The binder covers a mostly helical surface, together with its neighbouring loops, on a bacterial ferritin/DPS domain-containing protein.

Target sequence: MSQSDDNQILYPVRIDIPPEIRLYVVQLLNQTLACTVDLRSQVKQACWNVKGHDLVLLHALFATMATELDAHIDLVAERLVVLGGVARGTVRTAATHSRLPEYPGAIMDGDAHVRALTECFASYATALRADIAHATEVEDAGSAALYTDISRGVDKRLGFLEAYLHHDGVSTEPARHDGSQAARHDGRRAE

Starting binder, a 63-residue minibinder with two helices: MTEEQQREWEEYKERVRQAFRNDDAAGRAYLEFGDLERLERASRRLPEAFDELDRFWDEAYAQ

Co-folded model of the target and the binder:
Amino acid sequence: MSQSDDNQILYPVRIDIPPEIRLYVVQLLNQTLACTVDLRSQVKQACWNVKGHDLVLLHALFATMATELDAHIDLVAERLVVLGGVARGTVRTAATHSRLPEYPGAIMDGDAHVRALTECFASYATALRADIAHATEVEDAGSAALYTDISRGVDKRLGFLEAYLHHDGVSTEPARHDGSQAARHDGRRAE
Amino acid sequence: MTEEQQREWEEYKERVRQAFRNDDAAGRAYLEFGDLERLERASRRLPEAFDELDRFWDEAYAQ
């Protein structure tokens, strides 16, 4: 209740965007901030707990993603302040307001960590695309540009996660198997 | 990205998937036959495939 009322606080600023628009965009940005803090924490949990054959690669990937999300947190919070808003980035606020899926309680291997993060990143990416449209509709070009930059970075990492997920022998090319029978490798397991 | 760039993006992702499959198979072959050189080659290929994917993305948006 009082947290929603805090989103109504708007300090005087020189930026030439009307107060009603700035209040609206501040609400969007604070929702993004909560989700970004949550997502960053989920990436760190995956980073600490990943095990197995691909440990070194996945640890490096997750560490990079966490660093990128830290930068996104700062950019979102800075835009909030520019618009006269109050950035709400504490852990308890993120836990209350994030709309991302919960991180699974029991994970046994690196693929499960990647699947959990992929679902979470996909949800986050969808929200970012919606917020690009919202900021554009109210002619806040600065916020729309910010959301676009974040969205591109997130889509890149989502692609990396997806490439990892589909390596586990889930072949999407059954016709290749049939063609392979006709044009078999030398009968060895080639690598 | 254009439709052609999106097709290329999917191809680069597939190269990453193939590098992972090759590394898994090389690991099994190492355990059975001791072929460390094959395992090391496959393991070096993984970060290379990711770097190729990374560069393609950056170039597609560099305009």

At the start, the binder's first helix lies against target Gly159, Ala163 and Tyr164, and its second against target Arg152, Lys156 and Phe160. All structures and binding changes here are computed by a model, not measured. Each trial modifies the running best, initially the starting binder, and is compared with it.

## Trial 1

Q: Do Arg17→His, Ala26→Tyr and Trp57→Tyr cost any predicted binding?

A: Yes, predicted binding is weaker, and the substitutions are dropped. Binder Arg17 rests on target Ala163, His166 and His167, and binder Trp57 on target Arg152, Asp155 and Lys156, while binder Ala26 has no stable partner. Smaller side chains at 17 and 57 may cover less surface, but the variant cannot be placed reliably.

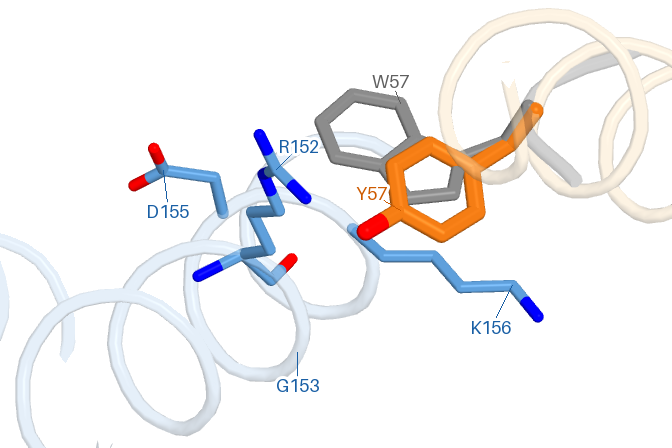
Trp57→Tyr is overlaid near target Arg152, Asp155 and Lys156, with the old side chain gray, the new one orange and target residues blue. Each close-up shows one of several predicted models, with close polar atoms joined by dashes; the text goes by what most predictions agree on, which may be fewer bonds.

## Trial 2

Q: Is the variant with Arg17→Ser and Tyr61→Trp likely to gain or lose affinity?

A: Likely neither; predicted affinity holds, and the running best stays. In a different pose, binder Ser17 only grazes target Asp54, giving up the arginine's packing. Binder position 61 moves from target Arg152 to Asp155, Lys156 and Gly159, where the larger ring may offset that loss.

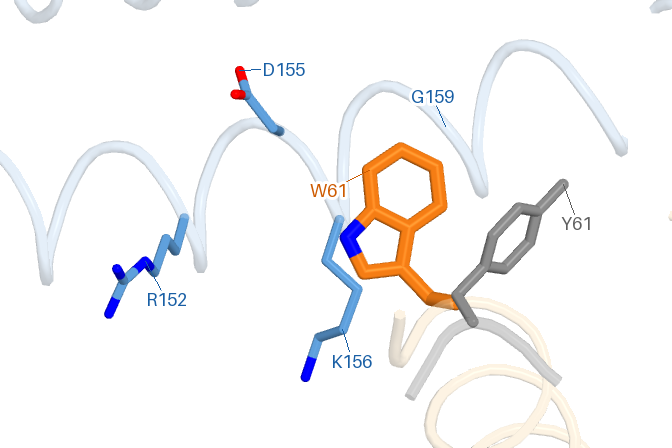
Tyr61→Trp is shown with target Arg152, Asp155, Lys156 and Gly159.

## Trial 3

Q: Does predicted binding rise after Lys13→Tyr and Arg38→Tyr?

A: No, it falls in the model, and neither is kept. Binder Lys13 lies over target Gly159 and Ala163, whereas binder Arg38 makes no lasting contact. A rigid ring may fit that stretch of helix less well than flexible lysine, though no dependable pose confirms it.

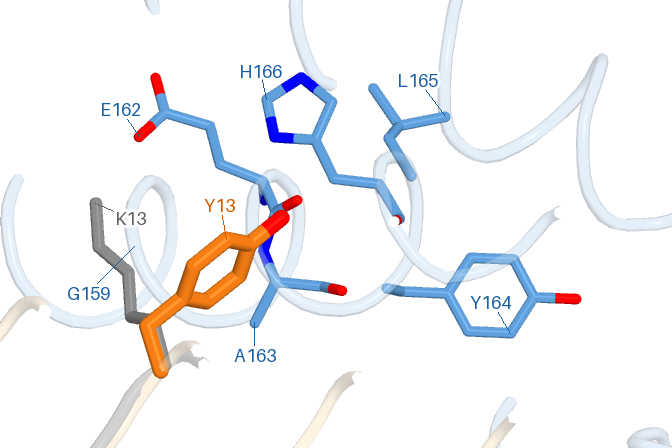
Lys13→Tyr is overlaid near target Gly159, Glu162 and Ala163.

## Trial 4

Q: What happens to predicted affinity when Asn22→Asp and Asp23→Ser are introduced?

A: Predicted affinity holds steady, so the starting binder remains the running best. Binder Ser23 removes a negative charge near target Asp54, and binder position 22 has no consistent partner before or after. Easing that repulsion brings no evident benefit in this pairing.

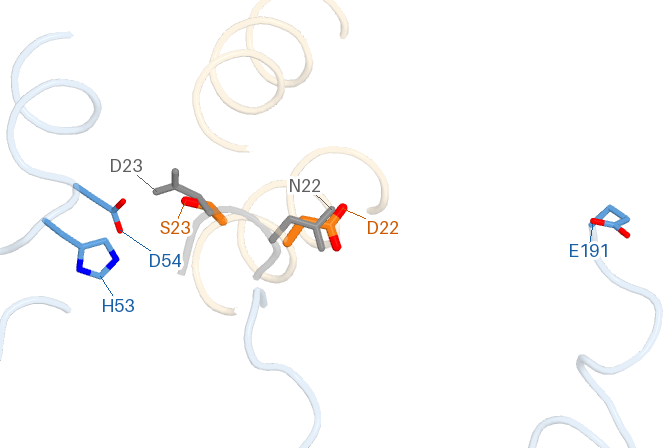
Asp23→Ser and Asn22→Asp appear with target His53, Asp54 and Glu191.

## Trial 5

Q: Is there a predicted binding cost to Asn22→Asp, Ala25→Glu and Asp54→Glu?

A: No, there is a large predicted gain, and all three enter the running best. Binder Glu54 keeps the aspartate's packing against target Lys156 and Phe160 and its salt bridge to Lys156, and also pairs with target Arg157. Fuller engagement of this basic patch plausibly helps. Binder positions 22 and 25 make no stable contact, but their contribution cannot be separated out.

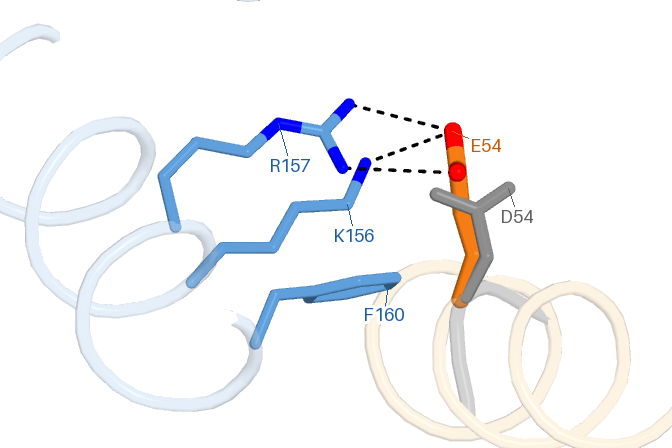
Binder Asp54→Glu is shown with target Lys156, Arg157 and Phe160.

## Trial 6

Q: Should Arg17→Trp, Glu54→Val and Trp57→Tyr be expected to raise or lower affinity?

A: A large loss is expected, and the set is discarded. Valine cannot form binder Glu54's salt bridges to target Lys156 and Arg157, and the packing of binder Arg17 and Trp57 is put at risk too. With no trustworthy pose, the loss cannot be assigned to any one substitution.

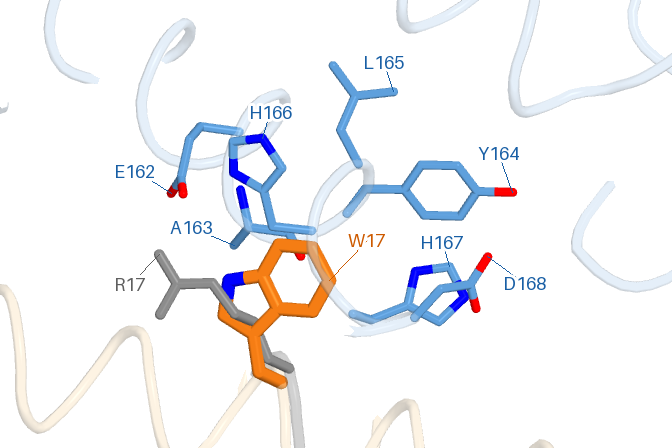
Arg17→Trp is overlaid near target Ala163, His166 and His167.

## Trial 7

Q: Does modelled binding strengthen with Arg7→Asp and Glu10→Tyr?

A: No, modelled binding weakens, and the running best stands. Neither original residue holds the target steadily. Afterwards, binder Asp7 still has no partner, Tyr10 brushes target Glu173, and binder Trp9 gains packing against target Gly159. These contacts do not explain the decline.

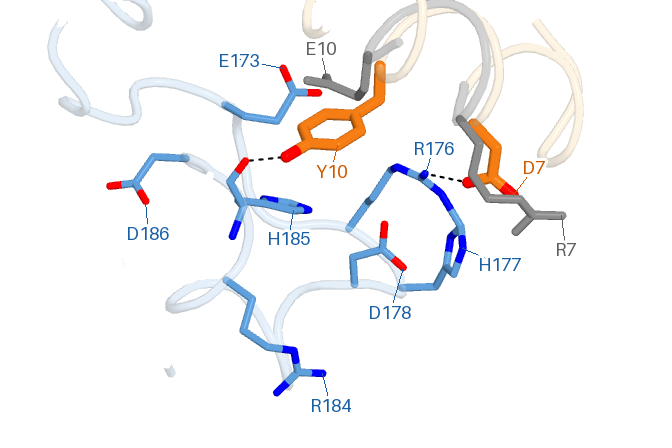
Glu10→Tyr and Arg7→Asp appear with target residues including Glu173, Arg176 and His177.

## Trial 8

Q: How does computed affinity respond to Gly27→Tyr and Glu54→Asp?

A: Computed affinity stays about level, and neither is carried forward. Binder Tyr27 reaches target His53, which glycine does not. Binder Leu46 settles against target Leu57, but binder Asp24 approaches the like charge of target Asp54. At binder position 54, aspartate keeps the bridges to target Lys156 and Arg157, suggesting that either acid can serve.

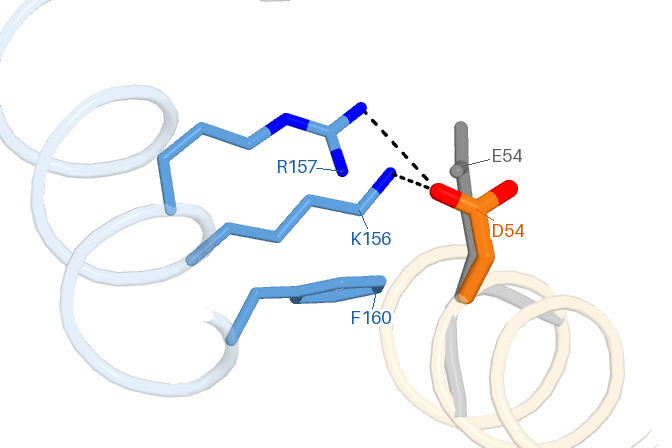
Glu54→Asp is shown with target Lys156, Arg157 and Phe160.

## Trial 9

Q: Do Gly27→Tyr and Leu39→Phe cost anything in modelled binding?

A: Yes, modelled binding drops, and the pair is set aside. The binder takes a different pose, and neither position touches the target consistently before or after. The local contacts leave this loss unexplained.

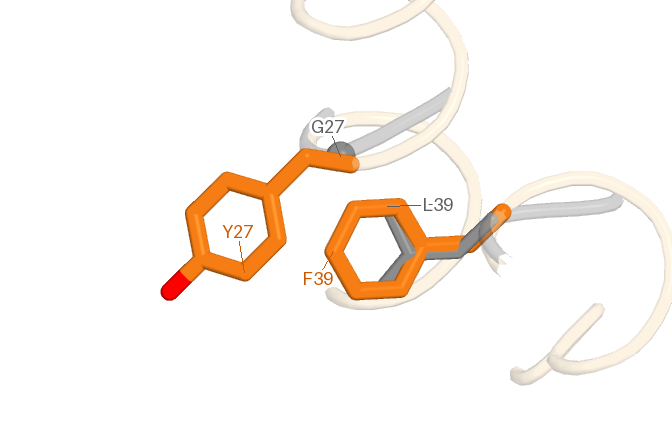
Gly27→Tyr and Leu39→Phe are shown with no target residue near enough to draw.

## Trial 10

Q: Is affinity likely to go up or down with Glu10→His, Asp24→Ile and Leu46→Phe?

A: It is predicted to go far down, so none is kept. Beforehand, binder Glu10 has no stable partner, binder Asp24 sits near the like-charged target Asp168, and binder Leu46 skims target Leu57. Such marginal contacts do not account for so large a loss, and the variant's placement is uncertain.

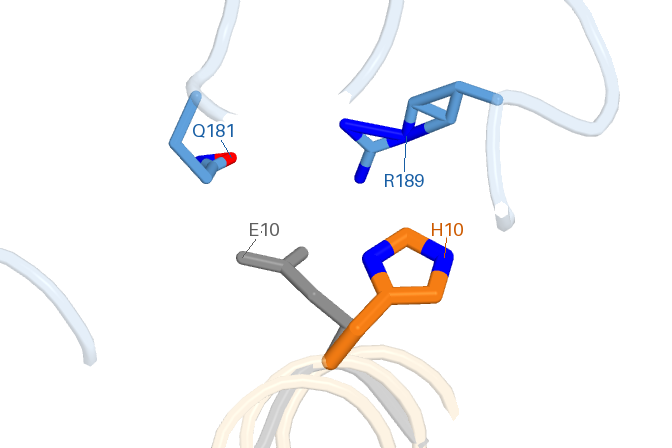
Glu10→His is overlaid near target Gln181 and Arg189.

## Trial 11

Q: Is binding predicted to rise after Phe20→Lys, Asp23→Glu and Phe33→Asn?

A: No, it is predicted to fall, and the running best is unchanged. Binder Phe20 nestles against target Leu57, Tyr164 and His167, whereas Lys20, in a different pose, meets target Val56. Binder position 23 leaves the vicinity of target Asp54, and binder position 33 remains without a partner. The altered pose may be responsible, but no substitution is tested alone.

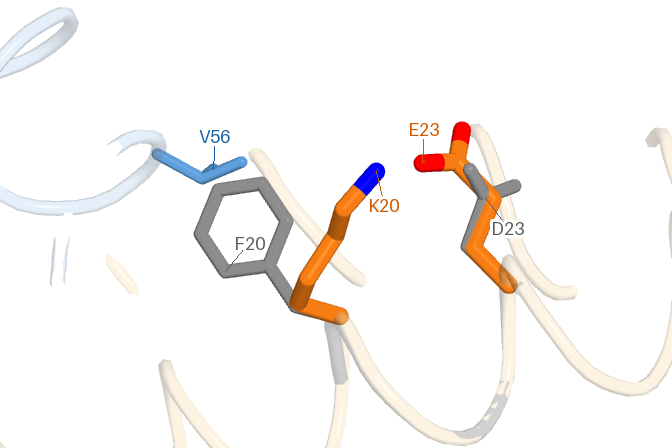
Phe20→Lys and Asp23→Glu appear with target Val56.

## Trial 12

Q: What becomes of predicted affinity with Asp23→Asn and Glu54→Lys?

A: Predicted affinity falls sharply, and both are dropped. In a changed pose, binder Lys54 lies against target Thr64 and near the positive target Arg157, with the glutamate's salt bridges gone. Binder Asn23 sheds the repulsion from target Asp54 but finds no partner. Charge reversal beside the basic patch is the likelier cause.

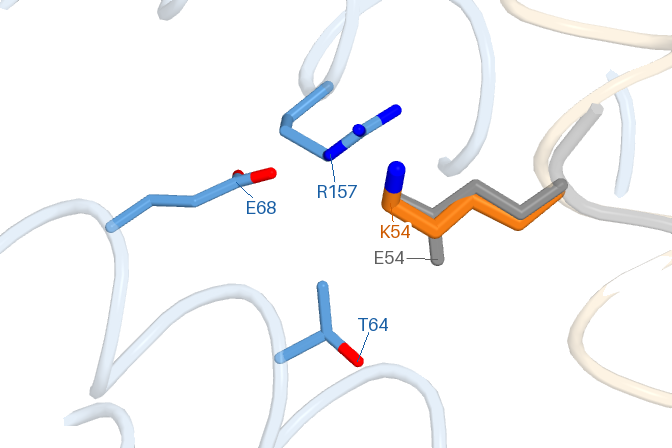
Glu54→Lys is shown with target Thr64, Glu68 and Arg157.

## Trial 13

Q: Do Gln6→Asp and Lys13→Leu carry a cost in computed binding?

A: Yes, the computed cost is large, and neither is retained. Binder Lys13 covers target Gly159 and Ala163 and, in the running best, forms a salt bridge with target Glu162. Binder Gln6 has no lasting contact. Leucine's inability to pair with that acid may explain the loss, though the variant has no reliable pose.

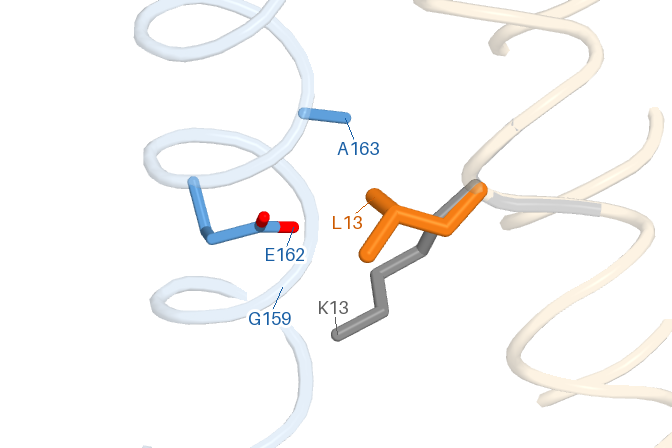
Lys13→Leu is overlaid near target Gly159, Glu162 and Ala163.

## Trial 14

Q: Is the variant with Phe20→Lys and Gly27→Tyr likely to gain or lose affinity?

A: It is predicted to gain a great deal, and becomes the running best. As the pose shifts, binder Lys20 gives up phenylalanine's contacts with target Leu57 and His167. It forms a salt bridge with target Asp54, hydrogen-bonds to target Tyr164 and lies against that ring and His166. Binder Tyr27 adds packing on target His53. Elsewhere, binder Arg21 meets target His166, and binder Asp24 hydrogen-bonds to target His53, though near the negative target Asp54.

Lysine appears to suit this polar edge when it can reach the acid. Neither substitution brings a predicted gain with other companions in trials 8, 9 and 11, so the two may depend on each other.

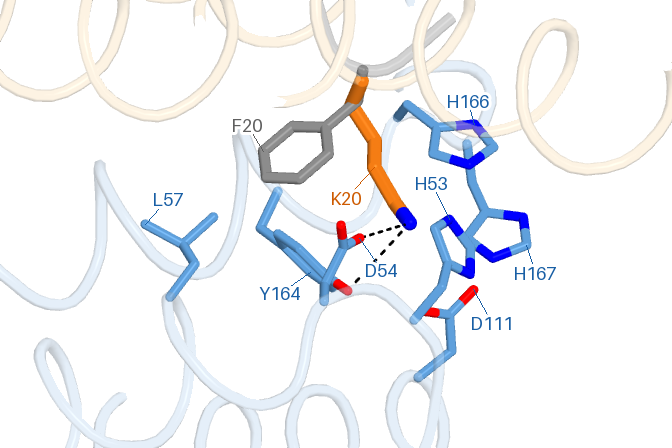
Phe20→Lys is shown with target His53, Asp54, Leu57, Tyr164 and His166.

## Trial 15

Q: Does computed binding rise after Asp23→Asn and Leu39→Phe?

A: Yes, computed binding rises, and both join the running best. With a shift in pose, binder position 23 trades a hydrogen bond to target His53 for one to target Asp54, whose charge it no longer repels. Binder Phe39 leans on target His53, where leucine has no steady contact. Each also appears in a losing variant (trials 9 and 12), so their value may depend on the pose adopted with binder Lys20 and Tyr27.

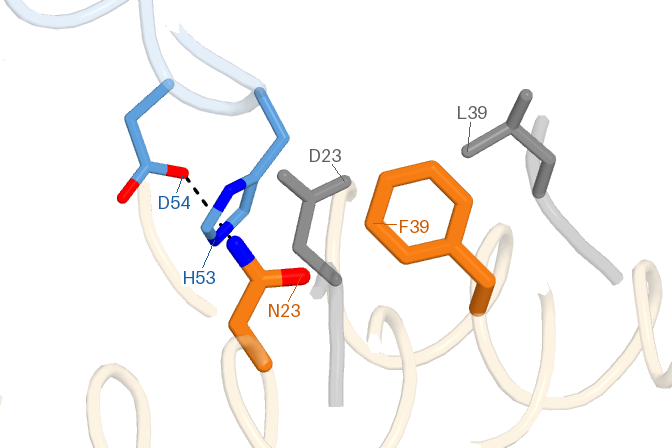
Asp23→Asn and Leu39→Phe appear with target His53 and Asp54.

## Trial 16

Q: Is any predicted binding given up with Phe50→Asn and Tyr61→Asp?

A: Yes, predicted binding declines, and the pair is not kept. Binder Phe50 sits against target Leu57, Phe160 and Tyr164. Asn50 still touches Leu57 and Phe160 and hydrogen-bonds to Tyr164, but binder Lys20 loses its own bond to that tyrosine. Binder Asp61 replaces ring packing on target Arg152 with a salt bridge. The new polar contacts apparently fail to repay the lost aromatic surface.

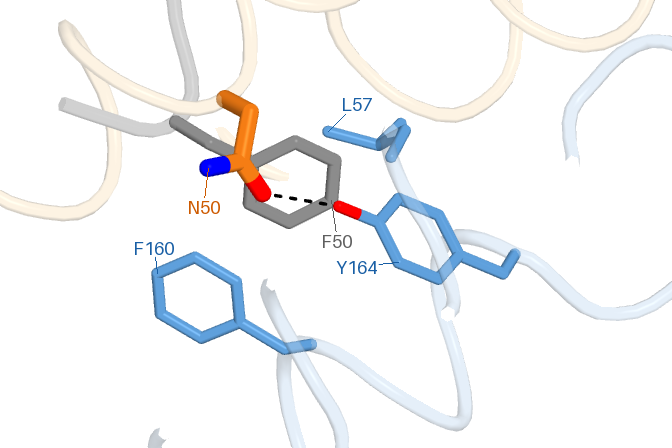
Phe50→Asn is shown with target Leu57, Phe160 and Tyr164.

## Trial 17

Q: What happens to modelled affinity when Lys20→His and Trp57→Gln are introduced?

A: Modelled affinity falls steeply, and the running best stays. Binder Lys20 bridges to target Asp54 and Asp111 and hydrogen-bonds to Tyr164, a role that shorter, mostly neutral histidine is unlikely to fill. Glutamine lacks the broad ring that binder Trp57 lays across target Arg152, Asp155 and Lys156. Either change could matter, and the model cannot place the variant with confidence.

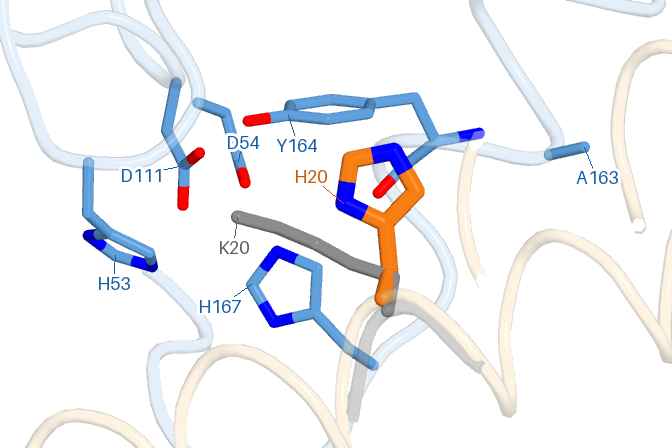
Lys20→His is overlaid near target Asp54, Asp111 and Tyr164.

## The overall best

The design from trial 15 ranks highest, with a confidently modelled interface and far better predicted binding than the start. It carries Phe20→Lys, Asn22→Asp, Asp23→Asn, Ala25→Glu, Gly27→Tyr, Leu39→Phe and Asp54→Glu.

Final sequence: MTEEQQREWEEYKERVRQAKRDNDEAYRAYLEFGDLERFERASRRLPEAFDELERFWDEAYAQ

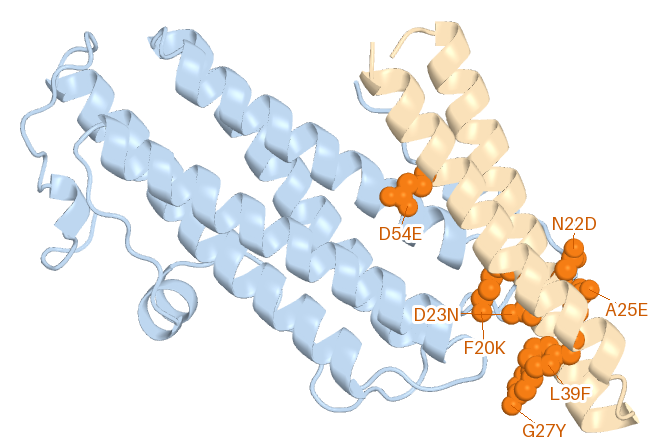
The whole final complex shows the target in pale blue and the binder in pale orange, with side chains that differ from the start as orange spheres.

## What this target wants

Along the target's helical face, the predictions favor hydrophobic packing flanked by complementary charges. Binder Phe50 covers target Leu57, Phe160 and Tyr164, supported by binder Leu46 and Leu53, while binder Trp57 and Tyr61 lay their rings against target Arg152. An acid at binder position 54 pairs with target Lys156 and Arg157, and binder Asp58 also meets that lysine. Binder Lys13 crosses the small target residues Gly159 and Ala163 and pairs with Glu162.

At the loop edge, the predictions favor a combination: binder Lys20 for target Asp54, Asp111 and Tyr164, a neutral hydrogen-bonding residue at binder position 23 for target Asp54, and aromatic rings at binder positions 27 and 39 around target His53. These features should not be assumed to help separately.

The predictions disfavor variants that lose the acid at binder position 54, replace binder Lys13, or shrink the aromatic side chains at binder positions 50 and 57. Because every trial changes several residues, each single-position preference remains an inference.